Client: The target is Peptidase M23 domain-containing protein: MYYPLCLNGVNIYPLFGNFLKGRPYIFDFSSNNPKTLEYPLFDFKQFNTMVFEELDASSLQWGIGKYLEERKNLLRAYPNIIEEQRYYHLGLDIIVPFNTPMYSPMDAEVYKTGKETTVGNYGGYIVLKHDINGVVFYSFYGHLKTPHLVNAGDHIKAGQKFAHIGEESDSGGWFCHVHLQILTQEAIDDGYIDWGYISPELLPKVEKYFPSPYFLFKY

The starting minibinder is: SREERKRKTEELIRKIDKKLKKFEKILEKYKKKYPNSPEIQKMANIIFESIDKLRFSIEISDKEIASSIFARRLKDIENLMEELKELIKKEDKK

Backbone model:
């Protein structure tokens, strides 16, 4: 038994409750899209405006940035990521407005909370530990409003509000969204808790460390 | 080549879709045939949900990069279908 099989038959609470309506707009943040060279990576207000104007133009309420999307052009301004060649997205981005409330998909222990202050990182983040009949995995939520509603060591229930979407001071320079990511125990043990992107070299092992977050995401 | 990899990915996704459609028809048949078995009804519903999740994960993932992942998730569904067949054999012995 392993993730995502351990979720079979388990009731999962929608991360945003009943807020999300209809199908999402699927953003193209890949290097195949030349618009990725136009995003003002260090100007939150303009970056956020461009993203949400695109969403508004789609006539859809919310958006997705894809899991395993190649983002070399988007990340070009972040030397540490480029030097390590880590440009394949490990999360699922769910694009919703500032301050949208978030609810735990499952019972959890709050494993870690924090705030990464350098531009291009997670901003406010929470890591939840889940245990389903001895199968342990972690869900990571980045770009969250601070101060956090919960503390490391807290136990929270499925459907409990635990966060809100952040903005400028909490987003790490990104537009309003959550970076939803799954980590295996092996990812934690091997020191990858803060990896939001993976290199092509390690990509064949992506499921060992960072399986698809979609299976935890209900809407 | 890049174009060859793209063509192979699209072919794999079409093959996955065909198998998922076949499984859905089989699941509908089993639910109709065994209306009084809670175990069969529950397993069939779990497999329907797994199929829906795989389809949506294909839509929201980079398809070329994630193609081996999709194949592994299809294998998981195939294994669940085998478990369902064992439940049916057990029910038929009653």

Consultant: Every structure and binding effect here is a computed estimate, presumably reasonable, but not a measurement.

Client: What does A66V+D76S do in the binder's third helix?

Consultant: This mutant scores far below the start, which remains the parent sequence, the one edits build on. Binder Ala66 only grazes target Leu68, while Asp76 hydrogen-bonds to target Tyr2 and rests against Leu5. The mutant cannot be placed reliably on the target, so its contacts are unknown and either edit could be responsible.

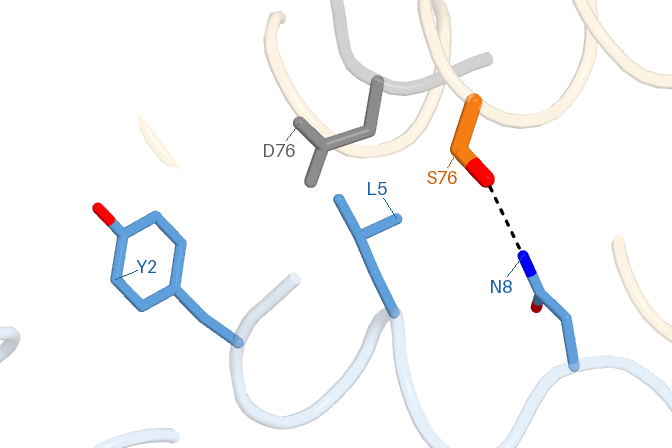
D76S near target Tyr2, Leu5 and Asn8, with the old side chain gray, the new one orange and target residues blue. Each close-up shows one of several predicted models, with close polar atoms joined by dashes; a bond that most other predictions lack is treated as absent in the text.

Client: And I65S, in the same helix?

Consultant: It is predicted to bind more tightly and becomes the parent sequence. Binder Ile65 lies against target Leu68, Tyr88 and Leu203. Serine gives up Leu203 but hydrogen-bonds to the Leu68 backbone, and binder Asp62 now touches target Glu69. Satisfying a polar backbone group may be worth more here than hydrophobic bulk.

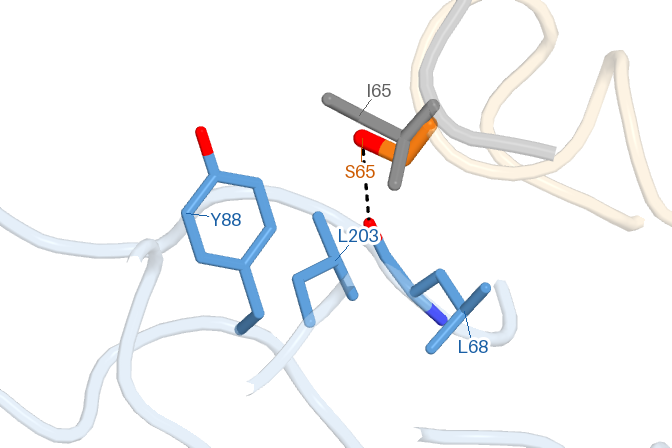
I65S beside target Leu68, Tyr88 and Leu203.

Client: What about D62F, in the loop before that helix?

Consultant: It scores below the parent sequence and is dropped. Both residues make a backbone-to-backbone hydrogen bond with target Tyr67 and touch Glu69, and the ring also reaches target Ser30, Leu68 and Glu70. These broader contacts do not explain the decline.

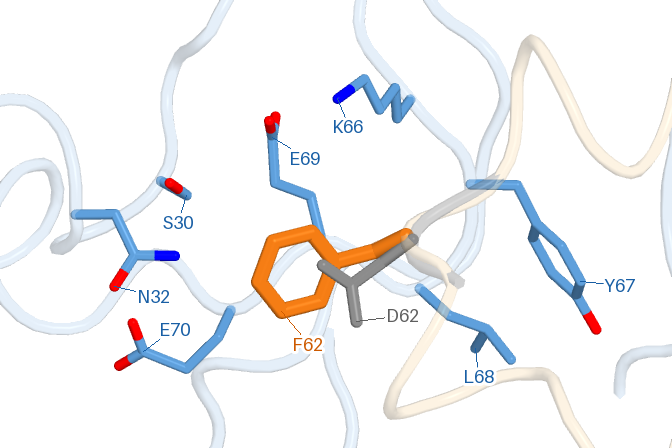
D62F with target Ser30, Tyr67, Leu68, Glu69 and Glu70.

Client: How does K53M+D76I fare, across the second and third helices?

Consultant: It is predicted to bind far more weakly, so neither edit stays. Binder Met53 meets target Tyr214 and Phe215 as lysine does. Binder Ile76 keeps target Leu5 but cannot hydrogen-bond to Tyr2. Binder Ile46 and Phe56 also lose touch with target Gly9 and Pro24, respectively. Both mutants replacing Asp76 fall sharply, suggesting its polar group matters, though neither isolates it.

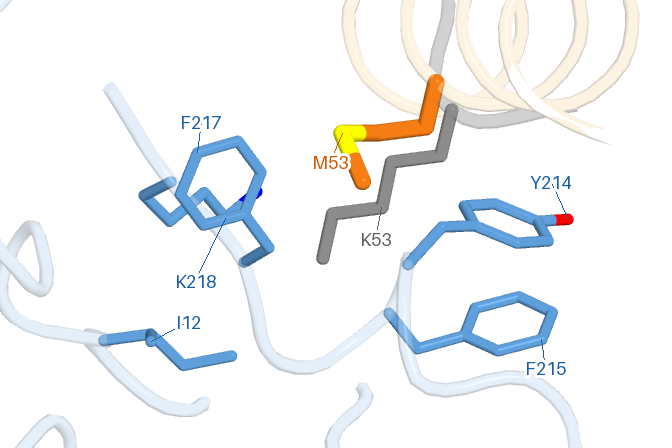
K53M near target Tyr214 and Phe215.

Client: What happens with I60V+R73H, in those same helices?

Consultant: The pair scores above the parent sequence and replaces it. At the second helix's end, Val60 keeps isoleucine's contacts with target Ile64 and Leu92 and its backbone bond to Tyr67, but leaves Tyr214. Binder His73 trades arginine's salt bridge to target Glu207 and contact with Pro4 for a hydrogen bond to Tyr214, still touching Phe215. Binder Ser57 also gains a hydrogen bond to that tyrosine. The rearrangement around it may help, but the edits share the credit.

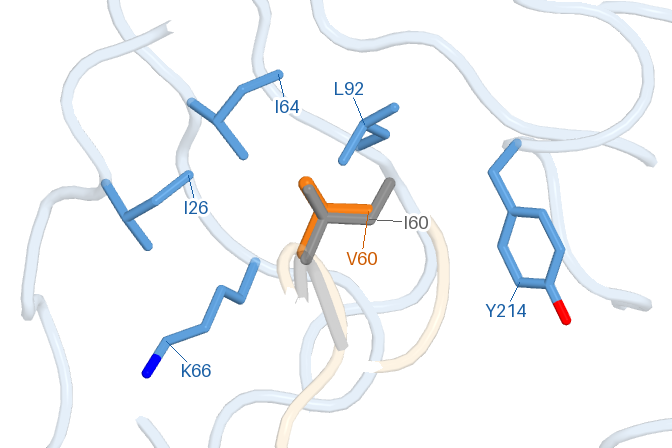
I60V among target Ile64, Leu92 and Tyr214.

Client: And S57R+V60L, both in the second helix?

Consultant: Predicted binding is far weaker, and the parent sequence stands. Binder Ser57 hydrogen-bonds to target Tyr214, and Val60 nestles against target Ile64 and Leu92. Larger side chains may crowd this area, but the mutant yields no trustworthy bound arrangement to check that against.

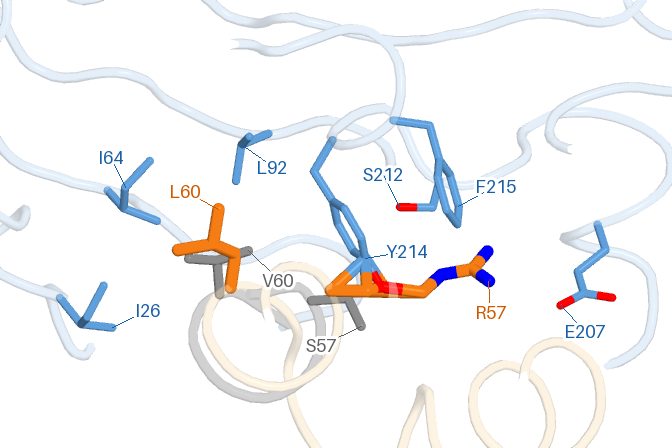
S57R+V60L near target Ile64, Leu92 and Tyr214.

Client: What does S50N+S57G do along that helix?

Consultant: It is predicted to bind more tightly, and both edits carry forward. Binder Ser50 has no consistent partner, whereas the longer Asn50 hydrogen-bonds to target Asn8. Gly57 surrenders serine's hydrogen bond and only brushes target Tyr214, while binder Lys53 and His73 settle against that ring. The new bond, the extra room or both could account for the gain.

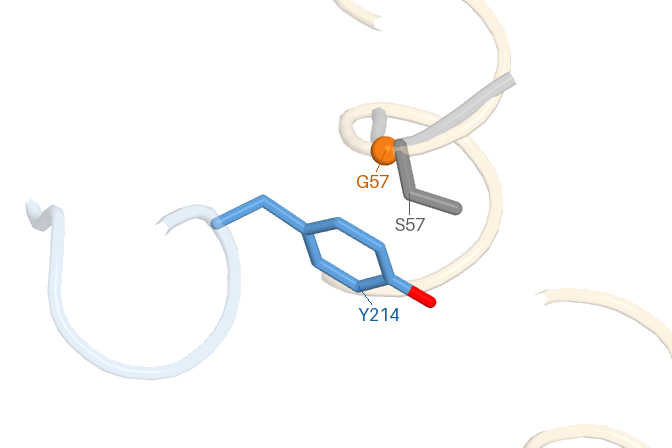
S57G beside target Tyr214.

Client: How about V60Y+S61I, where that helix meets the loop?

Consultant: This mutant scores far below the parent sequence and is discarded. Binder Tyr60 keeps target Ile64 and reaches Pro24 and Ile26, but loses Leu92 and the backbone bond to Tyr67. Binder Ile61 touches target Tyr67, as serine does, and adds Tyr214. Tyrosine may be too large for valine's niche, though its effect is not isolated.

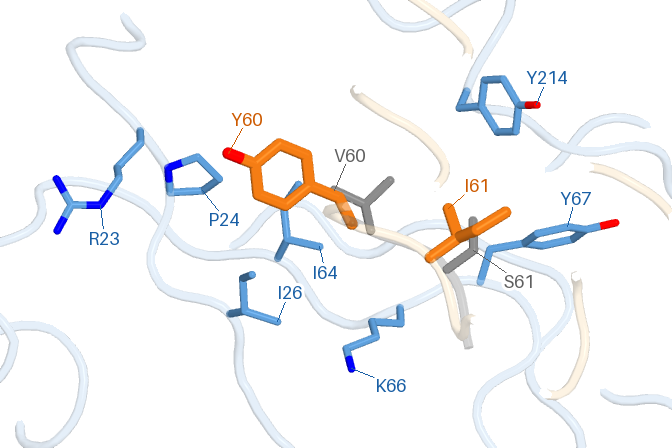
V60Y+S61I with target Pro24, Ile26, Ile64, Tyr67 and Tyr214.

Client: And V60S+S61F?

Consultant: It too is expected to bind far more weakly, leaving the parent sequence unchanged. Binder Ser60 only skims target Ile64 and Leu92 and loses the Tyr67 backbone bond. Binder Phe61 spreads beyond target Tyr67 to Leu92, Ser212, Pro213 and Tyr214. That added surface apparently cannot replace a well-seated valine, or may itself displace the backbone.

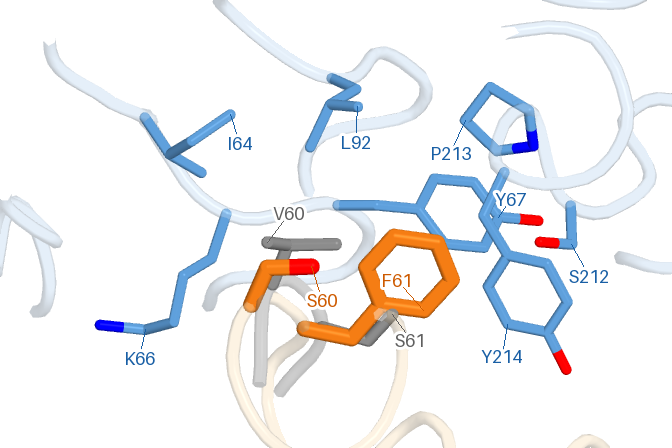
V60S+S61F with target Ile64, Tyr67, Leu92 and Tyr214.

Client: What comes of D62E in the loop?

Consultant: It scores about level with the parent sequence and is not kept. Glutamate retains the backbone bond to target Tyr67, touches Leu68 and forms a salt bridge with Lys66. It also brings its negative charge near target Glu69, so attraction and repulsion may cancel.

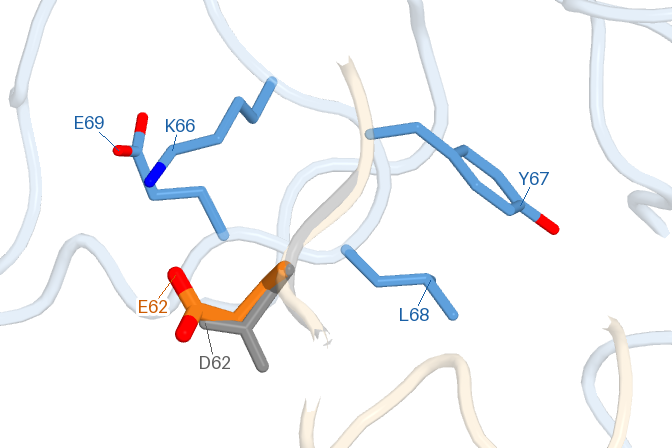
D62E beside target Lys66, Tyr67, Leu68 and Glu69.

Client: What about R2K+K93G, near the binder's two ends?

Consultant: Predicted binding is essentially unchanged, and neither edit is retained. Binder Arg2 has only a glancing contact with target Asn32, Lys2 has no lasting one, and position 93 has none with either residue. Both sites probably lie too far out to matter.

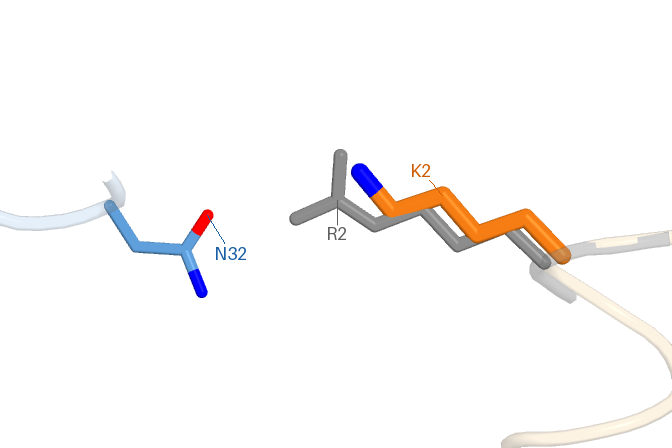
R2K near target Asn32.

Client: And D62V+L80Y, in the loop and third helix?

Consultant: The mutant is predicted to bind more weakly and is set aside. Binder Val62 keeps the backbone bond to target Tyr67 and adds contact with Lys66, Leu68 and Glu69. Binder Tyr80 hydrogen-bonds to target Asn8, which leucine scarcely reaches. However, binder Ser65 loses its bond to the target's Leu68 backbone. That loss may outweigh the additions, and either edit could cause it.

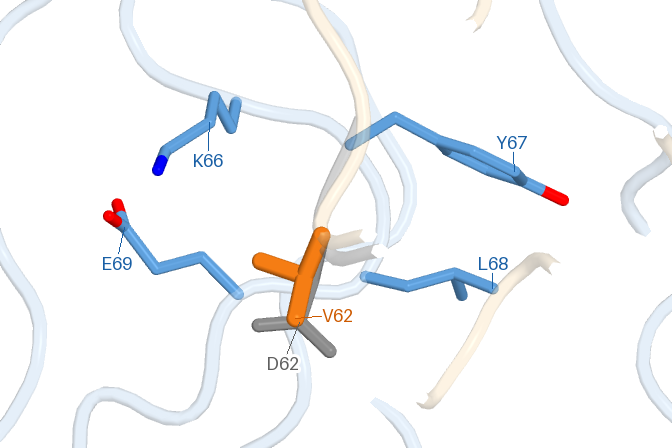
D62V beside target Lys66, Tyr67, Leu68 and Glu69.

Client: How does D62F behave in the current parent sequence?

Consultant: Here it scores about the same and is not adopted. The ring again meets target Ser30, Leu68, Glu69 and Glu70 with the Tyr67 backbone bond intact, while binder Ser61 slips off that tyrosine. The edit's cost seems to depend on the surrounding sequence, but in neither setting does the ring help.

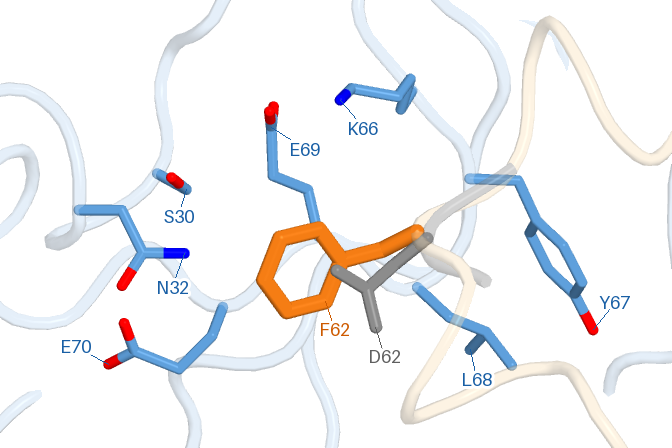
D62F among target Ser30, Tyr67, Leu68, Glu69 and Glu70.

Client: What does N50H do in the second helix?

Consultant: Predicted binding holds steady, so Asn50 stays. Histidine hydrogen-bonds to target Asn8 just as asparagine does. Both can donate or accept such a bond at similar reach, which probably makes them interchangeable here.

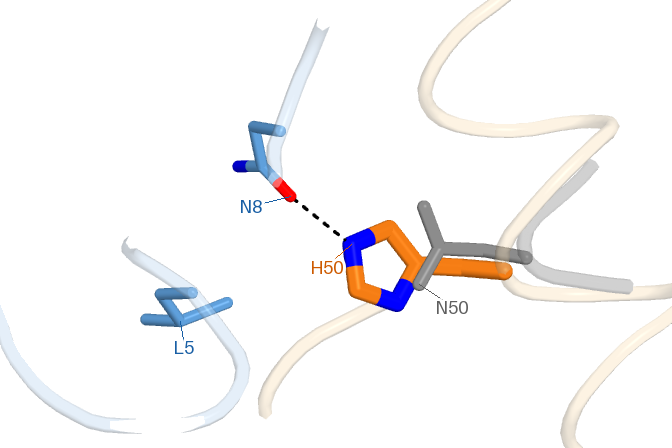
N50H near target Leu5 and Asn8.

Client: And D62Y+I69H, in the loop and third helix?

Consultant: It roughly ties with the parent sequence, which is retained. Binder Tyr62 keeps the backbone bond to target Tyr67, hydrogen-bonds to Asn32 and touches Ser30, Leu68 and Glu69. Binder His69 preserves isoleucine's contacts with target Tyr67 and Glu207, adding Leu68 and a hydrogen bond to Ser212. Binder Lys63 now sits near target Lys66, and that repulsion, or the cost of stripping water from polar groups, may offset the new bonds.

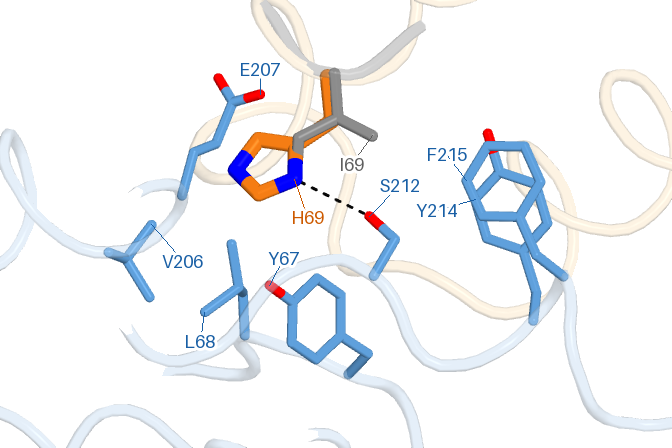
I69H with target Tyr67, Leu68, Glu207 and Ser212.

Client: Which design comes out best overall?

Consultant: The one carrying S50N+S57G+I60V+I65S+R73H, predicted to bind far more tightly than the start, with a confidently modelled interface: SREERKRKTEELIRKIDKKLKKFEKILEKYKKKYPNSPEIQKMANIIFENIDKLRFGIEVSDKESASSIFARHLKDIENLMEELKELIKKEDKK

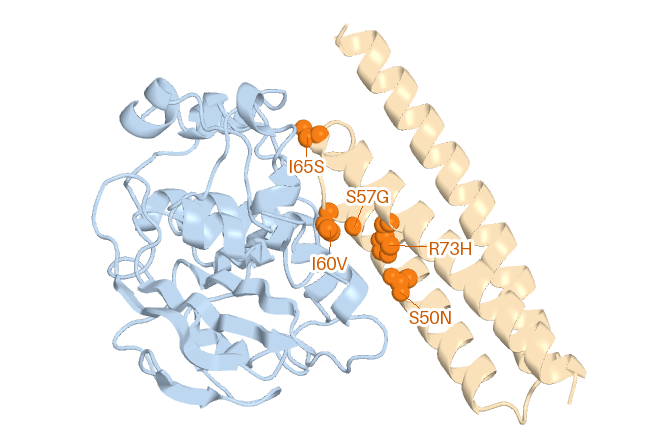
The final complex, with the target pale blue, the binder pale orange and side chains that differ from the start as orange spheres.

Client: So what does this target want from a binder?

Consultant: The predictions favor hydrogen bonds to the target's backbone: at Tyr67 from the backbone of binder positions 60 and 62, and at Leu68 from a small polar residue at binder position 65. They also favor a compact, branched hydrophobic residue at 60, against target Ile64 and Leu92.

Around target Tyr214 and Phe215, the preferred binder combination is Lys53 and His73, with Gly57 seemingly leaving room. Asparagine or histidine at binder position 50 suits target Asn8. Binder Ile69 meets target Tyr67 and Glu207, and Asp76 meets target Leu5. Among unedited binder residues, Ile46 covers target Asn8 and Gly9, Phe56 joins target Phe217 and Tyr219, and Glu59 and Arg72 form salt bridges with target Arg23 and Glu207, respectively.

The predictions discourage replacing binder Asp76, adding bulk at 57 or 61, and putting leucine, tyrosine or serine at 60, although all that evidence comes from paired edits. Extra side-chain contact at 62 brings no predicted gain, so preserving the backbone hydrogen bonds looks more useful than covering more surface.